Residue replacements in a nanobody against a BrnT family toxin

The target was a bacterial BrnT family toxin: MGVRFEWDPPKAAANLRTHRVSFAEAVTVLEDEFALTREDPDAVEEPRFVTLGLSSLGNLLVVVYAYREPDIIRVISAWKANKHQRVLYEEGRS

The starting binder was a 118-residue nanobody: QWQLVESGGGLVQAGGSLRLSCTASGFTVSDNPMGWYRQTAGNEREWVAFIMSSGKTFYADSVKGRFTISRDNAKNTVYLQMNSLKPEDTAVYYCAALELIGGPKAHWGQGTPVTVSS

Co-folded model of the target and the binder:
């Protein structure tokens, strides 16, 4: 609530081609109350974060993002979770 | 409830130094990413410095070599040491904490104004 999302349109198009996940769907993951978020240990130039959670369409996704402003998140990439990530997510729910 | 209180802002001449403090309550600073943003008149807030829970630090290009973010876990406080200040550094500085559990949420202080006179 109070958080807005933005992204680079060419990067969103490339992500949809490569991973078959739209950034419009990806941002719904960031409202999942059971999402698991961690700092991106490989970030170099700016702080980045990784969230594993369910989208509004019921897909379990991994979303990579950064904060651009106090209430603006910039989406960088997103893809469907693998089997190991699904296990991790389901364990966090119990 | 997560709260952040900034202090240490004021008026300083160019070339001078200031240390901003951000004291947290309701959570532990070492468990969460913490950072400083600033906002100049008529512009959006911009990222200045971040310290991750791991201790890894990041700085905007405009402040590298001049600003240092650090934390004192015993006081639950994050600092921004600002050296070699320039008039361009004039802004309201905001402390931020990122709550990562249950989806990302940002918590902000009320801001502390810094004015650097030429």
């Amino acid at each position: 609530m109070g958080v807005r999302f933005e992204w680079d349109p060419p990067k969103a198009a490339a992500n949809l081609r490569t991973h078959r996940v739209s950034f419009a769907e990806a941002v719904t993951v960031l409202e999942d109350e059971f999402a698991l978020t961690r700092e991106d240990p490989d970030a170099v130039e700016e702080p980045r974060f990784v969230t594993l959670g369910l989208s509004s369409l019921g897909n379990l996704l991994v979303v990579v993002y950064a904060y651009r402003e106090p209430d603006i998140i910039r989406v960088i990439s997103a893809w469907k979770a693998n089997k190991h990530q699904r296990v991790l997510y389901e364990e966090g729910r119990s | 409830q997560w709260q952040l209180v900034e202090s240490g802002g004021g008026l300083v001449q160019a070339g001078g130094s200031l240390r901003l403090s951000c004291t947290a309550s309701g959570f532990t600073v070492s468990d969460n990413p913490m950072g400083w943003y600033r906002q100049t008149a008529g512009n959006e807030r911009e990222w200045v410095a971040f310290i991750m829970s791991s201790g890894k630090t990041f700085y905007a290009d405009s402040v590298k070599g001049r600003f240092t973010i650090s934390r004192d876990n015993a006081k639950n406080t994050v600092y921004l040491q600002m050296n070699s200040l320039k008039p361009e550094d004039t802004a309201v500085y905001y402390c931020a904490a990122l709550e990562l559990i249950g989806g990302p949420k940002a918590h902000w202080g009320q801001g502390t104004p810094v004015t650097v006179s030429s």

The site combined target strand residues Thr37, Glu39, Phe49 and Tyr65 with loops spanning Asp40 to Pro47 and Tyr67 to Asp71, placing aromatic rings and prolines among acidic side chains. Numbering is sequential along each chain and follows no antibody scheme. All structures and binding effects here were computed rather than measured. Each round made replacements in the baseline, the best binder so far.

The first round tried p.Pro33Ile/p.Met52His in CDR1 and CDR2. Both original residues touched target Glu39 and Phe49, and the methionine also reached Pro47. Predicted grip loosened sharply. No reliable pose emerged, and neither replacement could be blamed alone.

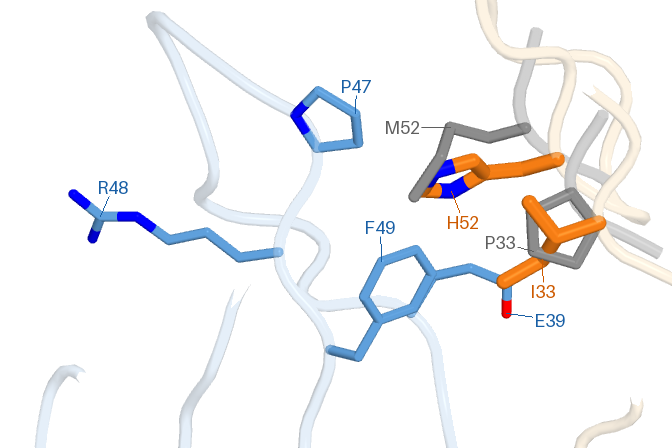
The p.Pro33Ile/p.Met52His replacements near target Glu39, Pro47 and Phe49, with old side chains gray, new ones orange and target residues blue. The close-ups each come from a single predicted structure, whose polar contacts are dashed; some don't hold up in repeat predictions, and the text doesn't count them.

Next, p.Pro33Trp replaced the proline resting on target Glu39 and Phe49. Compared with the baseline, predicted affinity was about the same. The tryptophan lay against target Pro47, Phe49 and Tyr67, but contacts lost elsewhere may have offset that. The proline stayed.

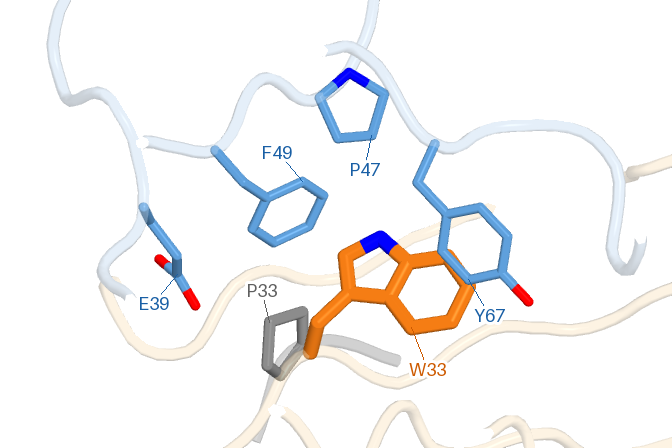
The p.Pro33Trp replacement near target Glu39, Pro47, Phe49 and Tyr67.

In CDR2, p.Phe58Pro removed a ring covering target Ala43, Val44, Glu46 and Pro47. What followed was a decline in predicted binding. Without a dependable pose, lost packing and proline's backbone constraints remained only possible causes.

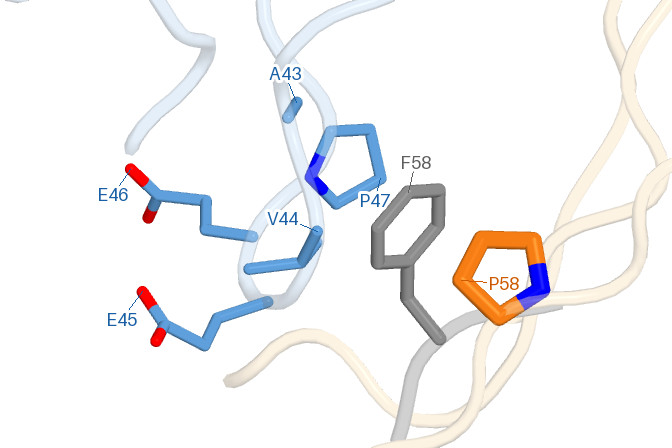
The p.Phe58Pro replacement beside target Ala43 through Pro47.

With p.Pro33His, the contact with target Glu39 and Phe49 changed again. This was flagged as probably far looser than the baseline. No trustworthy pose was available to explain it, and size alone seemed unlikely, since tryptophan had been tolerated.

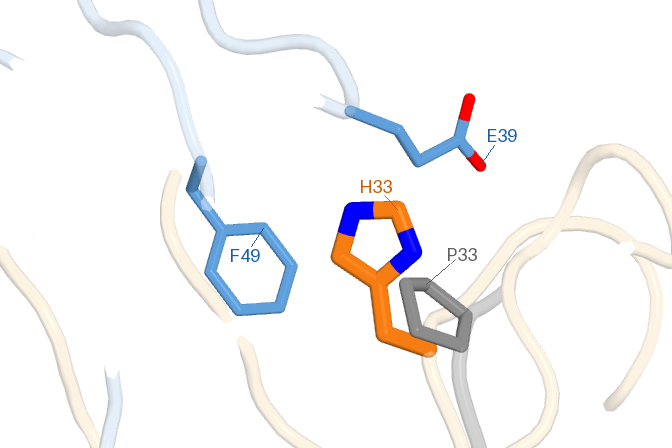
The p.Pro33His replacement near target Glu39 and Phe49.

The binder was then altered by p.Met52Lys/p.Ser53Asn. The methionine had touched target Glu39, Pro47 and Phe49, while the serine hydrogen-bonded to that glutamate through both backbone and side chain. Modelled grip loosened greatly. The pose was uncertain, though a charge may have suited this partly nonpolar patch poorly.

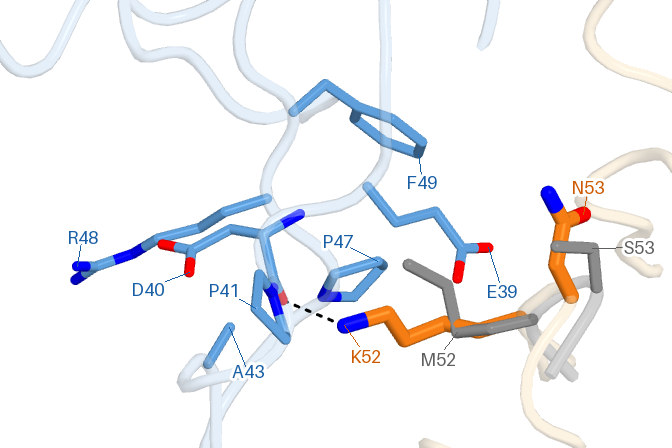
The p.Met52Lys/p.Ser53Asn replacements near target Glu39, Pro47 and Phe49.

In CDR3, p.Leu98Val/p.Ala106Gly changed a leucine on target Phe49 and Tyr67 and an alanine grazing target Tyr67 and Pro70. Against the baseline, computed affinity hardly changed. Valine kept both partners and the glycine backbone hydrogen-bonded to target Tyr67, so the packing apparently survived. Neither was kept.

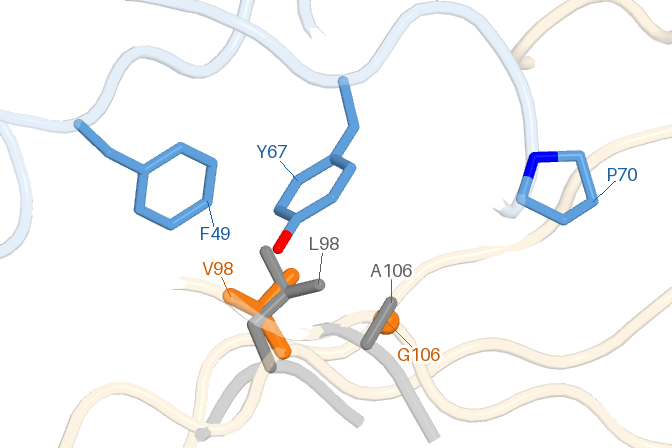
The p.Leu98Val/p.Ala106Gly replacements near target Phe49, Tyr67 and Pro70.

Then p.Pro33Tyr/p.Ser53Tyr replaced the proline on target Glu39 and Phe49 and the serine bonded to that glutamate. The result was no real shift in predicted binding, and the baseline stood. The serine's side-chain bond disappeared, but binder Ser54 bonded to target Glu39 and CDR3 found new contacts, perhaps compensating.

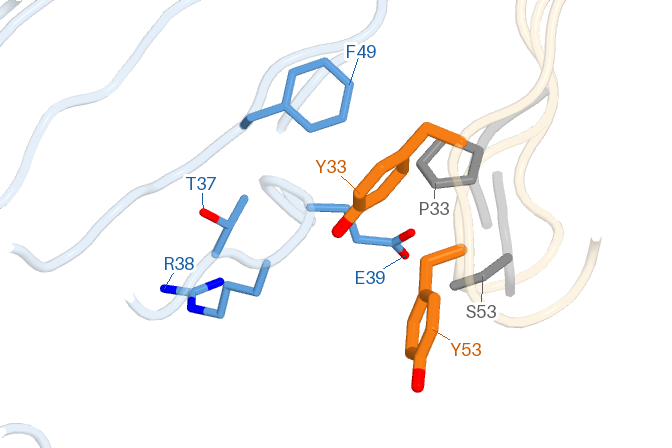
The p.Pro33Tyr/p.Ser53Tyr replacements near target Thr37, Glu39 and Phe49.

The next pair was p.Phe50Trp/p.Ala106Leu. The phenylalanine had rested on target Pro47, and the alanine scarcely reached target Tyr67 and Pro70. The prediction was probably tighter binding, and this became the baseline. Tryptophan kept the same partner, while leucine settled onto target Tyr67 and Pro70. Fuller nonpolar coverage there was a plausible cause, although this round did not separate the two replacements.

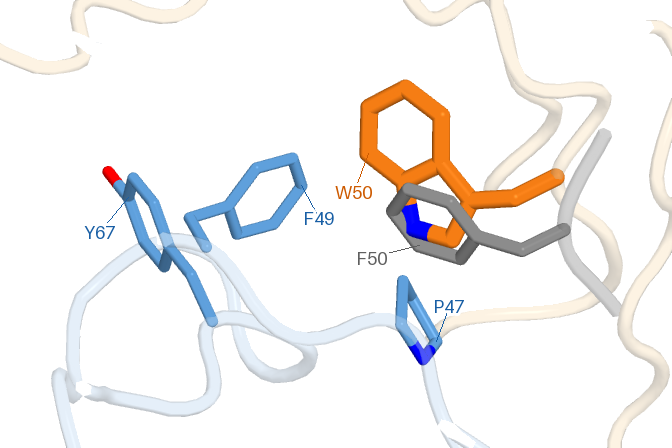
The p.Phe50Trp replacement near target Pro47, Phe49 and Tyr67.

That binder was altered by p.Ser53Lys/p.Leu98Trp, at the serine bonded to target Glu39 and the leucine on target Phe49 and Tyr67. Its predicted grip loosened. Lysine kept the backbone bond but lost the side-chain one and formed no salt bridge, while tryptophan met the same rings as leucine. Either the missing bond or the extra bulk could have been responsible.

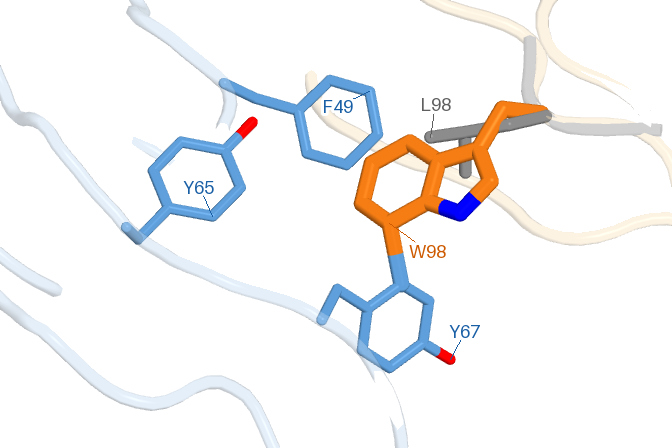
The p.Leu98Trp replacement near target Phe49, Tyr65 and Tyr67.

Next came p.Met52Tyr, at the methionine lying across target Glu39, Pro47 and Phe49. Compared with the baseline, it gained predicted affinity and was carried forward. Tyrosine preserved that packing and hydrogen-bonded to the backbones of target Asp40 and Arg48, while binder Lys56 gained a bond to the backbone of target Pro41. A ring tipped with a hydroxyl apparently suited a nonpolar surface edged by polar backbone.

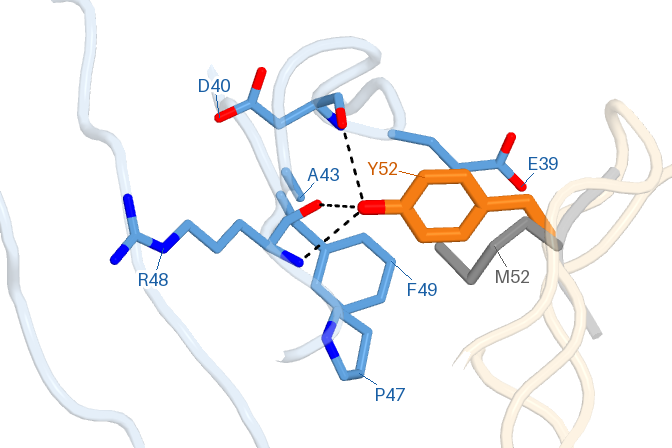
The p.Met52Tyr replacement near target Glu39, Asp40, Pro47, Arg48 and Phe49.

With p.Trp50Phe, the tryptophan now touching target Pro47 and Phe49 reverted to phenylalanine. This gave an improvement in computed binding and a new baseline. The smaller ring kept both partners and binder Leu100 regained target Phe49, suggesting an easier fit. It also hinted that binder Leu106 had driven the earlier paired gain, though the surroundings had since changed.

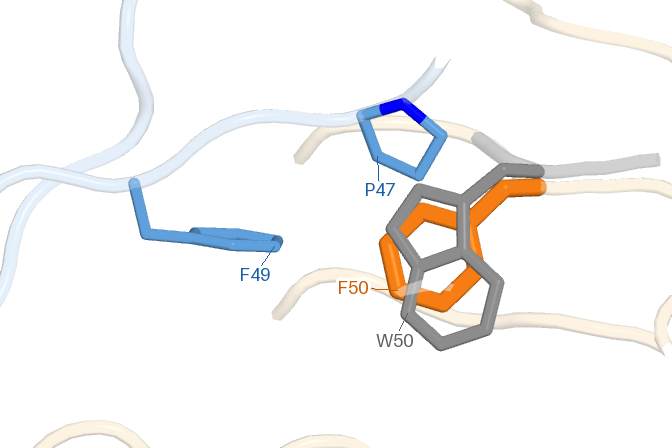
The p.Trp50Phe replacement near target Pro47 and Phe49.

The following round tried p.Leu98Trp/p.Leu100Phe. Both leucines touched target Phe49; the first also met target Tyr67, and the second held target Thr37 by packing and a backbone hydrogen bond. The pair was flagged as probably looser in the prediction. Binder Trp98 lost target Phe49 and binder Phe100 lost the backbone bond, as though larger rings had displaced the loop.

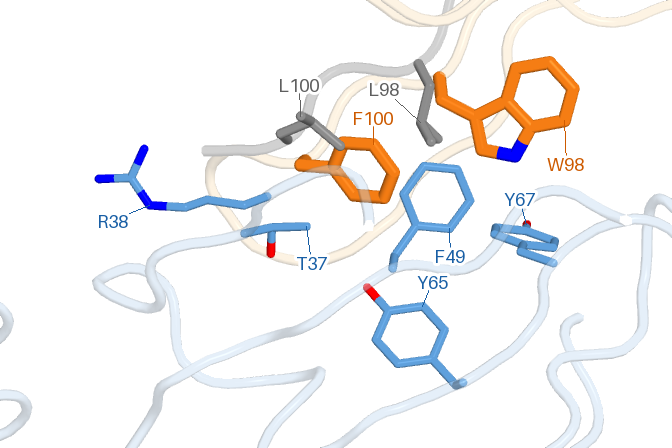
The p.Leu98Trp/p.Leu100Phe replacements near target Thr37, Phe49 and Tyr67.

The binder was next altered by p.Tyr52Met/p.Leu100Phe, at the tyrosine bonded to target Asp40 and Arg48 and the leucine on target Thr37 and Phe49. Modelled grip loosened. Much of the packing remained, but hydrogen bonds to target Thr37, Asp40, Pro41 and Arg48 vanished, so both replacements may have contributed.

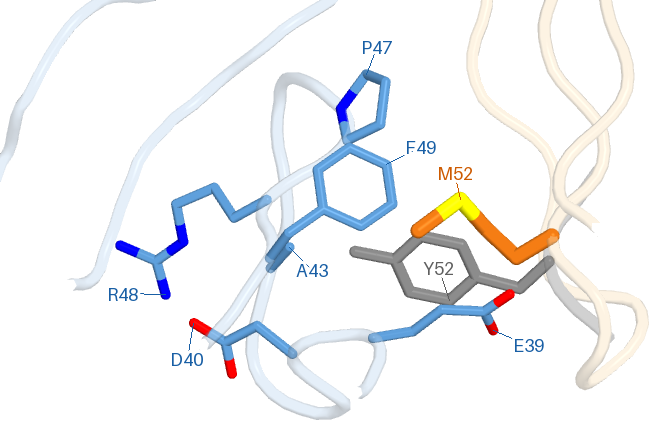
The p.Tyr52Met replacement near target Glu39, Asp40, Arg48 and Phe49.

Then p.Leu100Ile exchanged the leucine on target Thr37 and Phe49 for its isomer. Relative to the baseline, predicted affinity fell. Isoleucine still touched the threonine but lost both the backbone bond to it and the contact with target Phe49. Branching nearer the backbone probably fitted less well.

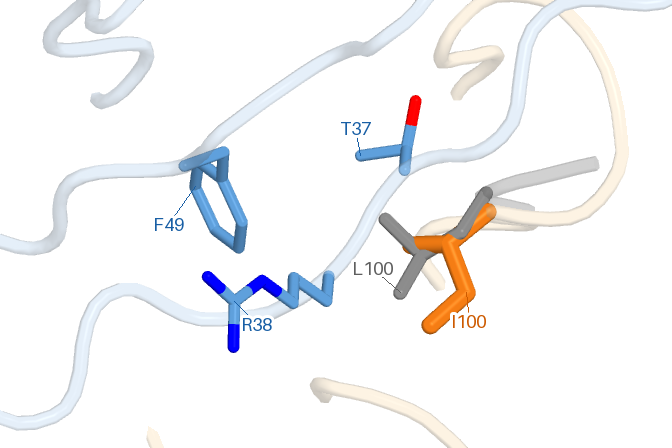
The p.Leu100Ile replacement near target Thr37, Arg38 and Phe49.

Further along CDR3, p.Gly103Lys replaced a glycine that only brushed target Leu30, Asp32, Ala35 and Thr37. The result was a decline in expected binding. Lysine formed a salt bridge with target Glu31, but binder Tyr37 and Trp47 lost target Arg68, and binder Leu100 lost target Phe49. The charge pair apparently did not repay those losses.

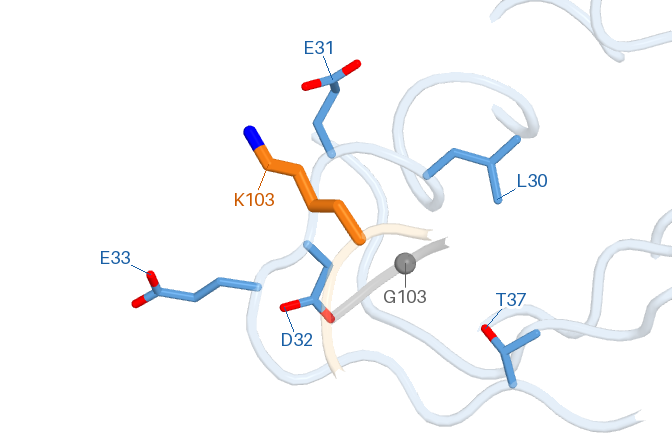
The p.Gly103Lys replacement near target Leu30, Glu31 and Glu33.

With p.Tyr52Ser, serine replaced the tyrosine that spanned target Glu39, Asp40, Pro47 and Phe49 and bonded to the target backbone. Predicted binding was flagged as probably far looser. Serine hardly reached target Glu39, suggesting that a hydroxyl was of little use without the ring to pack and position it.

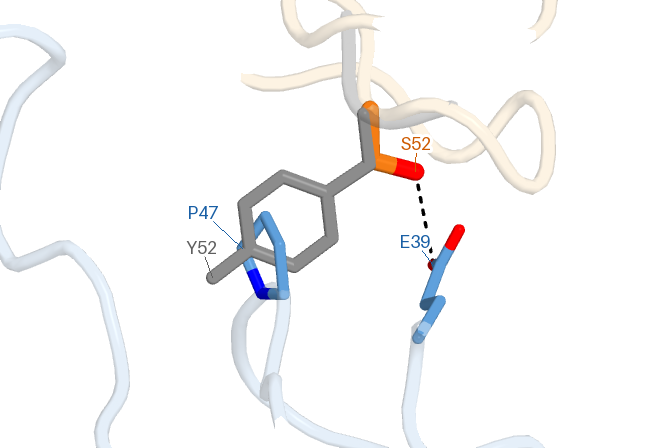
The p.Tyr52Ser replacement near target Glu39 and Pro47, with the old binder laid onto the new pose.

Another round made p.Phe58Leu, at the ring over target Ala43, Val44, Glu46 and Pro47. Computed grip loosened sharply. Leucine kept all those partners except the glutamate, and binder Leu100 lost target Phe49. A flat aromatic face may have mattered, but these modest contact changes did not fully explain so large a drop.

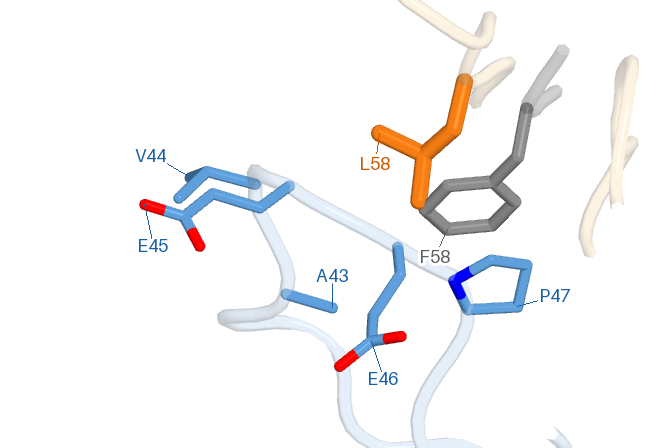
The p.Phe58Leu replacement beside target Ala43 through Pro47.

With p.Leu98Gly, the side chain against target Phe49 and Tyr67 was removed. Compared with the baseline, the binder showed a large loss of predicted affinity. Glycine made no lasting contact, and binder Tyr37 lost target Arg68 and Pro70. An unfilled gap and a more flexible loop were likely causes.

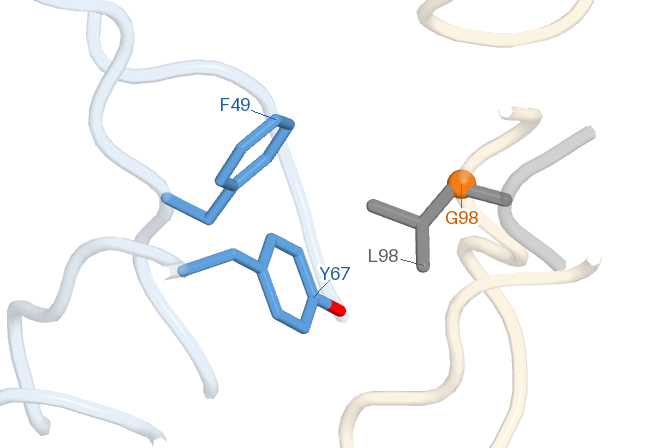
The p.Leu98Gly replacement near target Phe49 and Tyr67.

The best design carried p.Met52Tyr/p.Ala106Leu, had a confidently modelled interface and was predicted to bind far better than the start: QWQLVESGGGLVQAGGSLRLSCTASGFTVSDNPMGWYRQTAGNEREWVAFIYSSGKTFYADSVKGRFTISRDNAKNTVYLQMNSLKPEDTAVYYCAALELIGGPKLHWGQGTPVTVSS

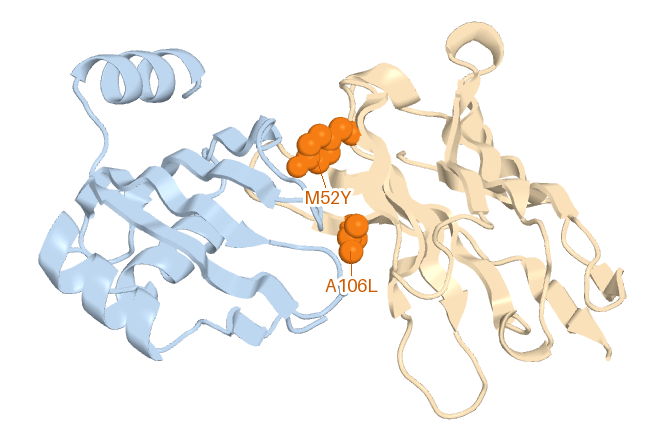
The final complex, with the target pale blue, the binder pale orange and the p.Met52Tyr/p.Ala106Leu side chains as orange spheres.

Overall, the predictions favored close nonpolar coverage of target Pro47, Phe49, Tyr67 and Pro70, supported by hydrogen bonds. In the binder's CDR2, that meant Tyr52 to pack and reach the target backbone, Phe58 over the adjoining target loop, and phenylalanine over tryptophan at position 50, with Ser53 bonding to target Glu39. In CDR3, they favored medium aliphatic side chains: leucine at 98 (valine was tolerated alongside Gly106), leucine specifically at 100, and probably leucine at 106.

The predictions argued against stripping back binder positions 52 or 98, removing the ring at 58, or placing histidine at 33, where larger aromatics brought no gain either. Bulky rings at 98 and 100 also fared poorly, though they were tried only in pairs. Despite the site's acidity, every variant that added a lysine was predicted to bind less well.